The target was a PAS domain-containing protein from Nisaea.

Target sequence: MTRAAHSMAEMRRLLPSIENPSIAEFAEYWMSIHPQDRLPSRENFDPVEIPRLLPHIVLVDVESDPLRFQVRVQGTEVCRAMGRDLKGHYLDESFEDFESTYPYIDRRRVVETGLPTHRLGSPSLPFALDFIPIERLHLPLSTDGRTVDKVLSIFLYQQKHKNWLVDRTF

Starting binder: MKLLRKMVGTDEDIDVAPELLAYFDGFDKEEIKEVLSEMLEFYVEINDIEMSEDRKDKIVDEVADYIMKLMQ

This is the structural model for those sequences.
């Protein structure tokens, strides 16, 4: 079974556990853009197809040896939630002890396996709203259909709190 | 969809999918420009296209005007 086939099977396994409908929509979109037996590439991704989701998406480039992630695009709602825009910056330079965090571990797993990763829980990095649960999905992109060279990530907070800017962190 | 290639000047005619026009229903020009700007930002970055902020702003403004005309 190809890496793409394993990746598609993992996404199908994850779908029932996705709670946020926007994240499920993103998962379905990513599944729909697969070439035959290949992970999707940057050419398969068309922002026009998902305008509602773009504010919640972060795109990183993957560098190897050492493994590093450089932010290429940070959606506007992610910028607002974090209080800063990391476009152009490396994640390992933006957060202390990054390699011990779930944001690193999750993305490393995507790169090493080609499989999507999904997690619901408190923010793992210092954000302005670090007590509000975040649901995340990380998805691979690949130029050659196998080697992951970009990671797309989508993040949704629980959105029923009008005053979710109230700081409940340390 | 071919909208973003047309925004960067790679195709002759602008063809806006009916689904995108439906998404913009009820939007004013500034709301449309915000969406287009985010779309264009993703497009240029994922495709490694160098484009100045001034050019992005011009393209977004011109395409927003075009979309407004299509919605009339």
């Amino acid at each position: 079974m190809t890496r793409a086939a394993h990746s598609m099977a993992e996404m199908r396994r994850l779908l029932p556990s996705i709670e946020n409908p926007s994240i499920a929509e993103f998962a379905e979109y990513w599944m729909s853009i697969h070439p035959q037996d290949r992970l999707p590439s940057r050419e398969n991704f068309d922002p026009v197809e998902i305008p509602r989701l773009l504010p919640h998406i972060v795109l990183v480039d993957v560098e190897s040896d050492p493994l590093r992630f450089q932010v290429r695009v940070q959606g506007t709602e992610v910028c607002r939630a974090m209080g800063r825009d990391l476009k152009g910056h490396y994640l390992d330079e933006s957060f202390e002890d990054f390699e011990s965090t779930y944001p690193y571990i999750d993305r490393r797993r995507v790169v090493e396996t080609g499989l999507p990763t999904h997690r619901l829980g408190s923010p793992s990095l210092p954000f302005a709203l670090d007590f509000i649960p975040i649901e995340r999905l990380h998805l691979p992109l690949s130029t050659d259909g196998r080697t992951v060279d970009k990671v797309l990530s989508i993040f949704l907070y629980q959105q029923k709190h009008k005053n979710w800017l109230v700081d409940r962190t340390f | 969809m071919k909208l973003l290639r047309k925004m960067v000047g790679t195709d002759e005619d602008i063809d806006v999918a009916p689904e995108l026009l439906a998404y913009f229903d009820g939007f004013d020009k500034e709301e449309i420009k915000e969406v287009l700007s985010e779309m264009l930002e993703f497009y240029v970055e994922i495709n490694d296209i160098e484009m100045s902020e001034d050019r992005k702003d011009k393209i977004v403004d011109e395409v927003a005007d075009y979309i407004m005309k299509l919605m009339q």

All structures and outcomes here were computed, and none was tested experimentally.

## Round 1

Four binder substitutions were combined: Leu20 to Lys, Glu38 to Leu, Glu41 to Asp and Phe42 to Leu. On the target, Leu20 had grazed Val48, Glu38 had hydrogen-bonded to Thr76, Glu41 had formed a salt bridge with Lys87, and Phe42 had rested against Pro47, Leu54, Ile57 and Val73.

The changes rendered the binder far less sticky in the prediction than the reference, the best design so far, here the starting binder. No reliable pose emerged, and no single substitution could be blamed.

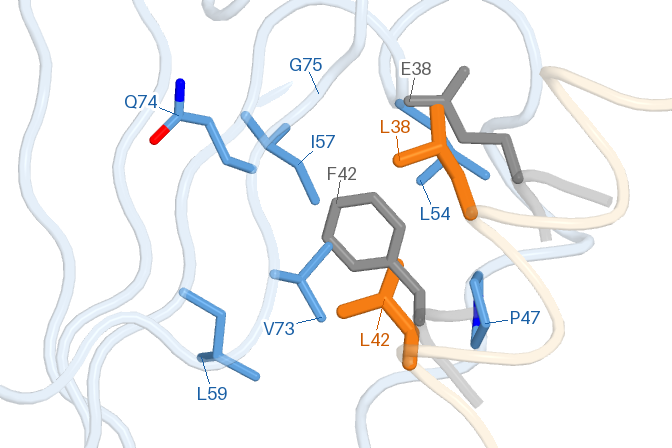
Phe42 to Leu and Glu38 to Leu (old side chains gray, new orange) beside target Pro47, Leu54 and Val73 (blue). Each close-up shows one of several predicted models, with close polar atoms joined by dashes; a bond that most other predictions lack is treated as absent in the text.

## Round 2

The binder was modified through Tyr23 to Phe, Glu38 to Ile, Phe42 to Ser and Ile46 to Tyr. Tyr23 had contacted target Pro51, and Ile46 target Arg42, Phe45, Leu59 and Lys150.

Predicted affinity fell sharply, and the binder could not be placed confidently. Serine may have left the nonpolar site of Phe42 unfilled, though its effect was not isolated.

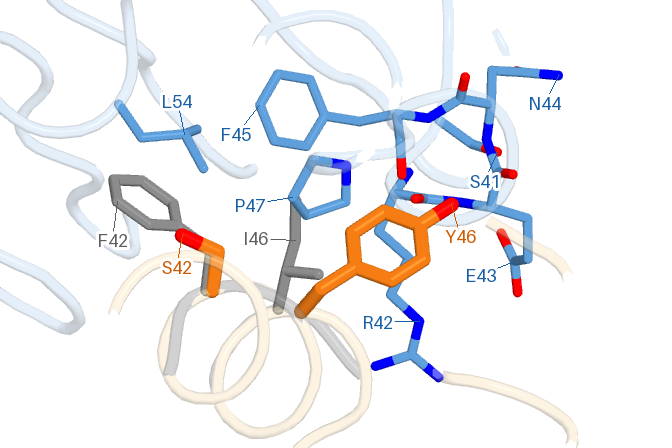
Ile46 to Tyr and Phe42 to Ser, overlaid on the earlier pose, near target Arg42, Phe45 and Pro47.

## Round 3

This variant carried Glu41 to Pro, Phe42 to Asn, Tyr43 to Phe and Asn47 to Ile. Binder Tyr43 and Asn47 had only brushed target Pro47 and Arg42, respectively.

Set against the reference, its modelled binding was far inferior, with no dependable pose. Proline disrupts helices and asparagine suits nonpolar surfaces poorly, so either could have contributed.

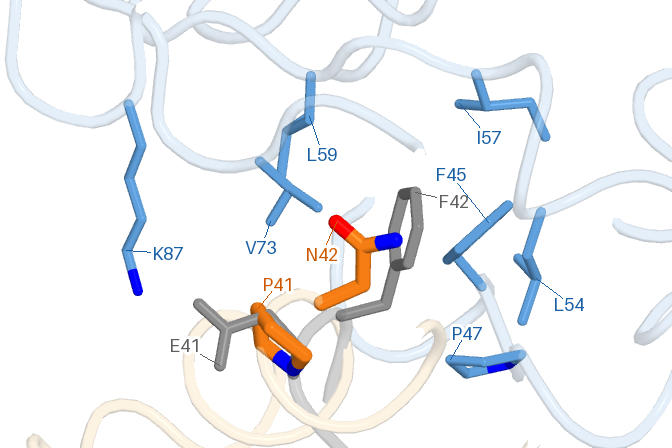
Phe42 to Asn and Glu41 to Pro, overlaid on the earlier pose, near target Leu54, Val73 and Lys87.

## Round 4

Binder Ile46 to Asp was tested alone, replacing the side chain that lay against target Phe45 and Leu59.

It greatly reduced predicted binding and left the pose uncertain. Burying a carboxylate against these nonpolar residues was probably costly, even with target Arg42 and Lys150 nearby.

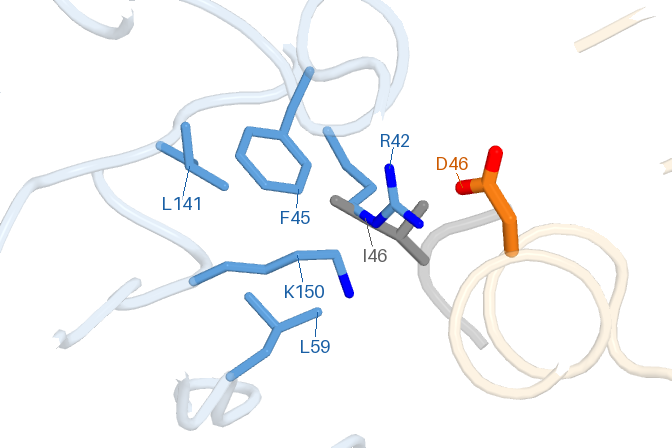
Ile46 to Asp near target Arg42, Phe45 and Leu59.

## Round 5

Leu20 to Phe enlarged a binder residue that skimmed target Val48, while Phe42 to Tyr added a hydroxyl to the ring contacting target Leu54, Ile57 and Val73.

The computed result was a steep deterioration from the reference, without a credible pose. The hydroxyl may have lacked room or a partner, but Phe20 could also have been responsible.

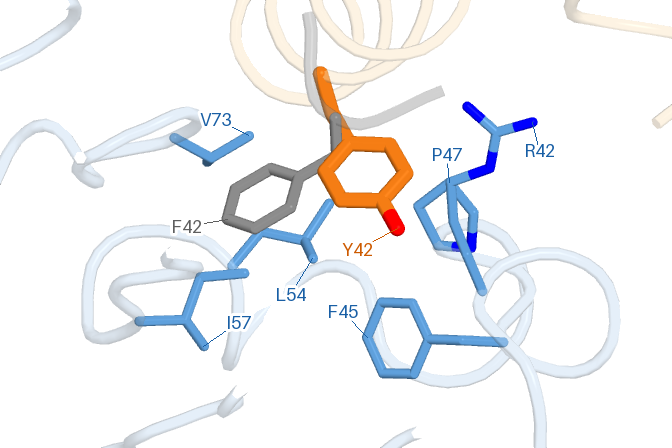
Phe42 to Tyr near target Leu54, Ile57 and Val73.

## Round 6

The binder received Met1 to Ile, Glu38 to Phe, Met39 to Ala and Glu41 to Asn. Met1 had touched target Asp46 and formed a backbone hydrogen bond with it, while Met39 had spanned target Pro47, Val48, Pro51 and Leu54.

These substitutions made the modelled binder much less sticky, and no trustworthy complex resulted. Lost packing and lost polar bonds were both plausible causes.

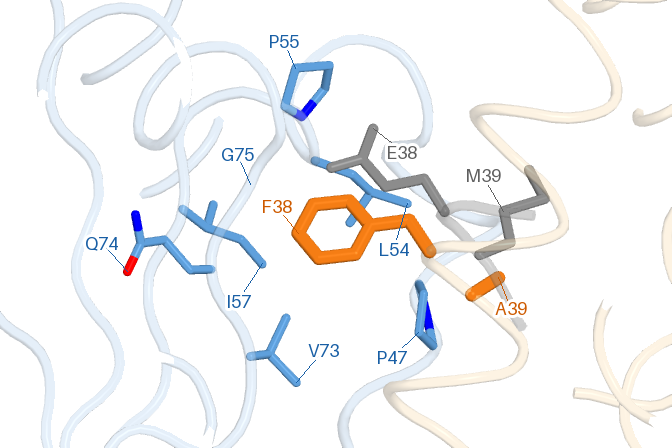
Glu38 to Phe and Met39 to Ala near target Pro47, Leu54 and Pro55.

## Round 7

Glu38 to Tyr and Asp48 to Phe replaced two binder acids. Glu38 had bonded to target Thr76, and Asp48 had formed salt bridges with target Arg42 and Arg72.

Expected affinity dropped far below the reference, with no settled pose. Phenylalanine cannot form salt bridges, but that loss could not be separated from the change at position 38.

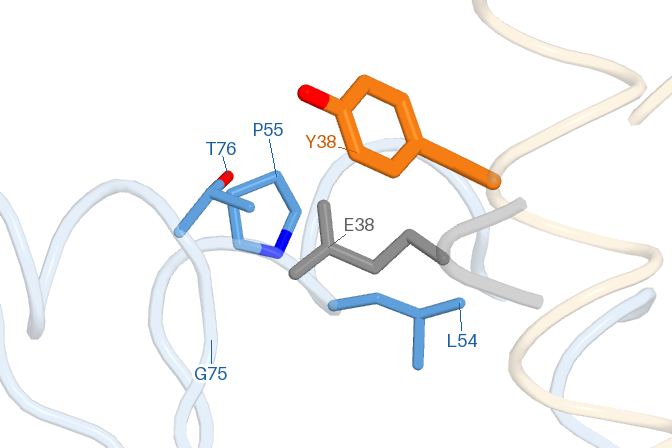
Glu38 to Tyr, overlaid on the earlier pose, near target Leu54, Pro55 and Thr76.

## Round 8

Binder Ile46 to Arg put a long, positive side chain where isoleucine had met target Arg42, Phe45, Leu59 and Lys150.

Its predicted binding proved inferior to that of the reference. Arg46 instead touched target Glu43 and hydrogen-bonded to the backbones of Glu43 and Phe45, while binder Glu45 lost its salt bridge to target Lys87. The new bonds apparently did not repay the lost nonpolar packing.

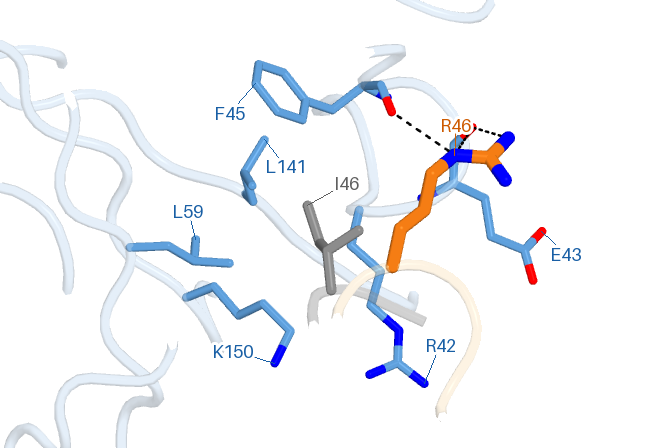
Ile46 to Arg near target Arg42, Glu43 and Phe45.

## Round 9

Binder Ile46 to Glu placed a longer acid than aspartate at the same site, against target Phe45 and Leu59.

This cut computed binding severely and gave no convincing pose. Extra reach evidently did not make a charge acceptable there.

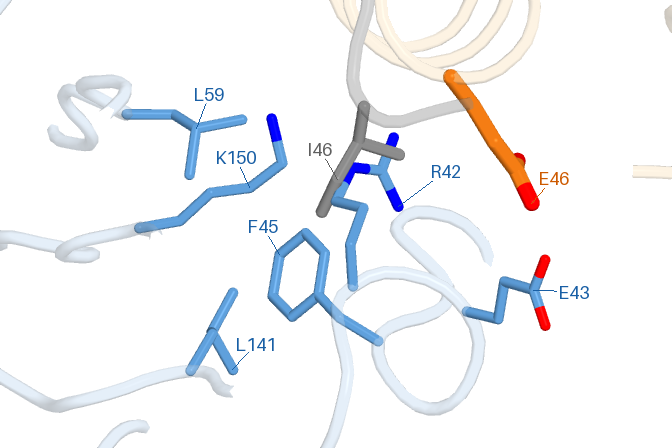
Ile46 to Glu near target Phe45, Leu59 and Lys150.

## Round 10

Binder Leu4 to Phe introduced a ring where leucine had contacted target Pro47 and Val48.

The prediction: binding held roughly steady, and the reference was kept. Phe4 touched Val48 but not Pro47, suggesting some latitude in nonpolar shape at this position.

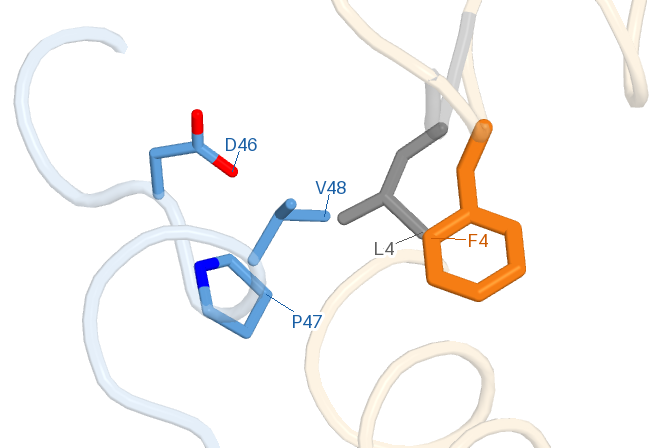
Leu4 to Phe near target Pro47 and Val48.

## Round 11

Binder Ile46 to Leu changed only the branching of the side chain facing target Arg42, Phe45, Leu59 and Lys150.

It rendered the binder stickier in the prediction, and the variant became the reference. Leu46 kept the contacts with Arg42, Phe45 and Leu59, gave up Lys150 and added a backbone hydrogen bond to Arg42. Leucine favors helices more than isoleucine does, which may have seated this end of the third helix better.

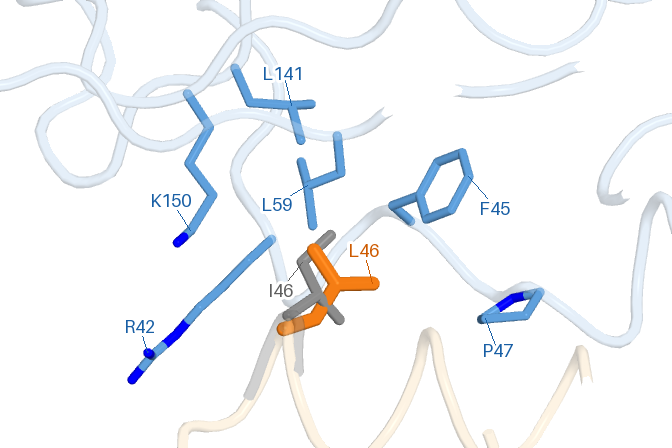
Ile46 to Leu near target Arg42, Phe45 and Leu59.

## Round 12

The new reference was modified through Glu38 to Ile. The glutamate had lain against target Leu54, Pro55 and Thr76, hydrogen-bonding to both the side chain and backbone of Thr76.

Predicted affinity fell steeply. Ile38 touched only target Leu54 and Gly75, and binder Met1 and Met39 each lost an interaction too. The Thr76 bonds, which an isoleucine side chain cannot make, probably helped anchor the helix.

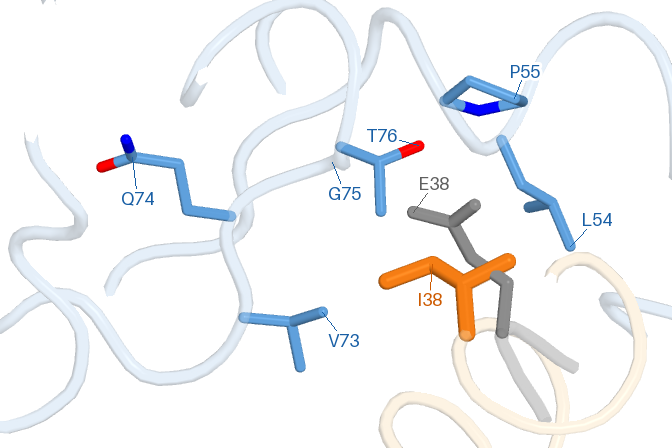
Glu38 to Ile near target Leu54, Gly75 and Thr76.

## Round 13

Binder Met39 to Leu shortened the side chain covering target Pro47, Val48, Pro51 and Leu54.

Compared with the reference, modelled binding was far poorer. Leu39 retained these partners except Pro51, and binder Glu41 lost contact with target Val73. Methionine's flexible, unbranched chain probably fitted better, although the contacts only partly explained so large a drop.

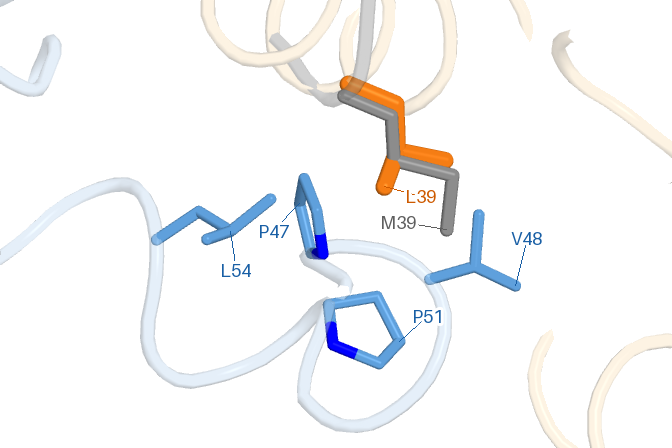
Met39 to Leu near target Pro47, Pro51 and Leu54.

## Round 14

Binder Leu4 to Tyr offered target Pro47 and Val48 a hydroxyl-bearing ring in place of leucine.

It reduced predicted binding. Tyr4 kept both contacts and hydrogen-bonded to the Val48 backbone, but binder Met39 lost target Pro51. Since phenylalanine had been tolerated in the earlier reference, the hydroxyl may have disturbed neighboring packing.

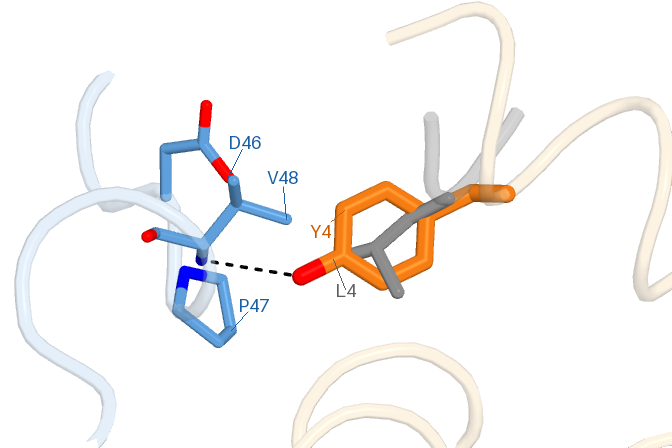
Leu4 to Tyr near target Pro47 and Val48.

## Round 15

Ala17 to Pro was paired with Asn47 to Tyr. Binder Ala17, in a loop, had made no lasting target contact, and Asn47 had only grazed target Arg42.

The computed outcome: binding improved, and both substitutions entered the reference. Tyr47 lay against Arg42, Pro17 brushed target Val48, and binder Leu46 gained contact with target Lys150. Aromatic rings pair well with arginine and proline can stiffen loops, so either might have helped.

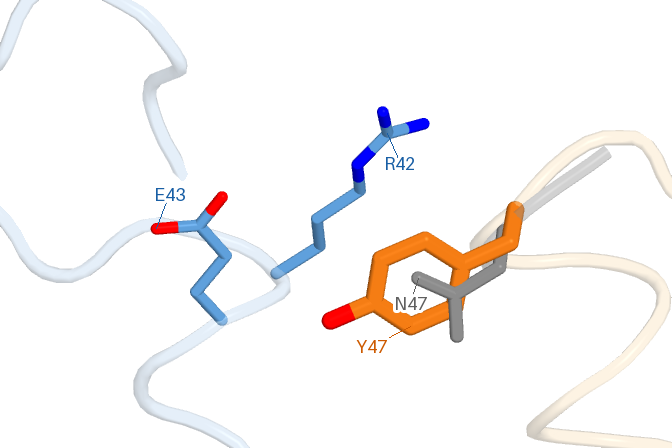
Asn47 to Tyr near target Arg42 and Glu43.

## Round 16

Binder Ile32 to Val trimmed a third-helix residue that had no steady contact with the target.

This left the modelled binder about as sticky as before, and the reference stood. Val32 also stayed clear of the target, which probably explained the indifference.

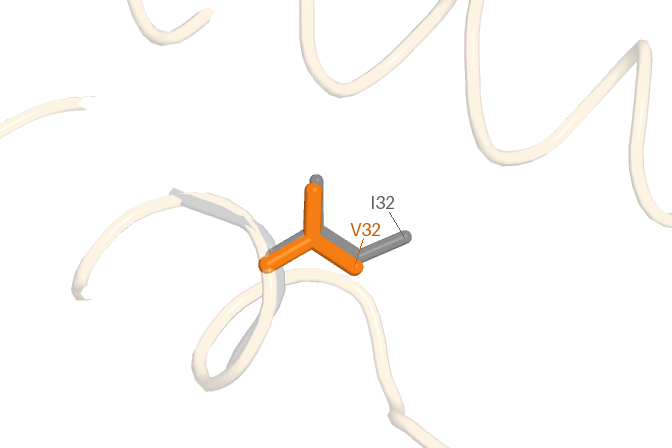
Ile32 to Val, with no target residue close enough to show.

## Round 17

The binder was altered through Leu4 to Asn, Tyr23 to Gln, Glu38 to Ser and Met39 to Tyr. In the reference, Tyr23 touched target Pro51 and Arg52, Glu38 held Thr76, and Leu4 and Met39 shared Pro47 and Val48.

Expected affinity plunged, and the pose shifted. Ser38 preserved the Thr76 hydrogen bonds, but Asn4 lost steady contact, Gln23 lost Arg52, Tyr39 missed Pro51, and binder Met1 released target Asp46. Those bonds alone were apparently insufficient when the surrounding packing changed.

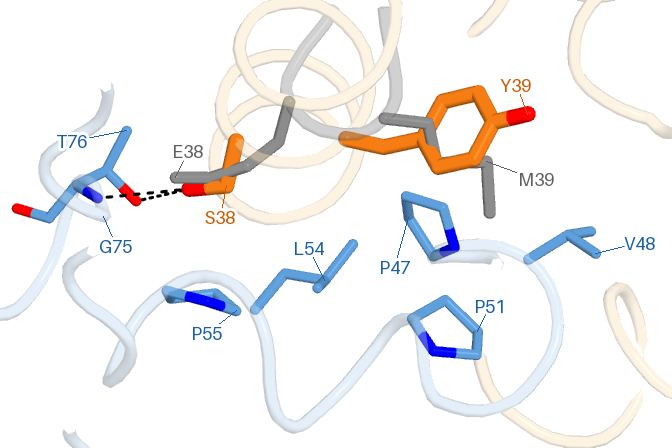
Glu38 to Ser and Met39 to Tyr near target Pro51, Leu54 and Thr76.

## Round 18

This variant combined Asp11 to Glu, Ile32 to Val, Ile59 to Ala and Met71 to Leu. None of these binder residues had steadily touched the target.

Against the reference its predicted binding was superior, and all four were retained. The new residues also stayed off the interface, while binder Leu20 gained target Pro51, and binder Met1 and Leu3 each lost a contact. The contacts did not explain the gain. Val32 alone had been neutral, so the others may have contributed through the binder's fold.

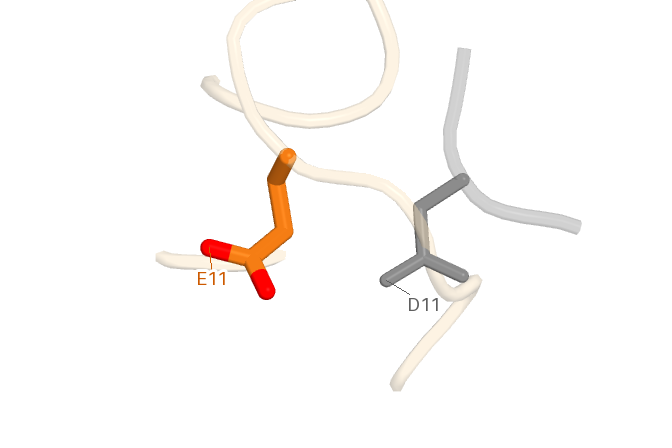
Asp11 to Glu, with the old binder overlaid on the new pose and no target residue nearby.

## What the target favored

The round 18 design was the best overall, with a confidently modelled interface and far stronger predicted binding than the starting binder.

Final binder: MKLLRKMVGTEEDIDVPPELLAYFDGFDKEEVKEVLSEMLEFYVELYDIEMSEDRKDKAVDEVADYIMKLLQ

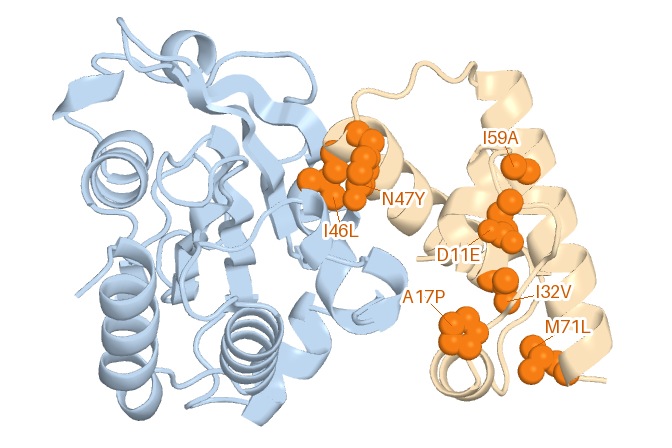
The final complex, with target pale blue, binder pale orange and substituted side chains as orange spheres.

The predictions favored a third helix presenting closely fitted nonpolar side chains: methionine at binder position 39 over target Pro47, Val48, Pro51 and Leu54, phenylalanine at 42 against Leu54, Ile57 and Val73, and leucine at 46 against Phe45 and Leu59. The case for Phe42 rested on its contacts and on combined substitutions only. A nonpolar residue at binder position 4 suited target Val48, and Tyr47, introduced together with Pro17, covered target Arg42.

Around this core, the favored designs kept binder Glu38 hydrogen-bonded to target Thr76, and binder Glu41, Glu45 and Asp48 paired with target Lys87 or Arg72. The predictions argued against charge at binder position 46, isoleucine in place of the hydrogen-bonding residue at 38, leucine at 39 and tyrosine at 4.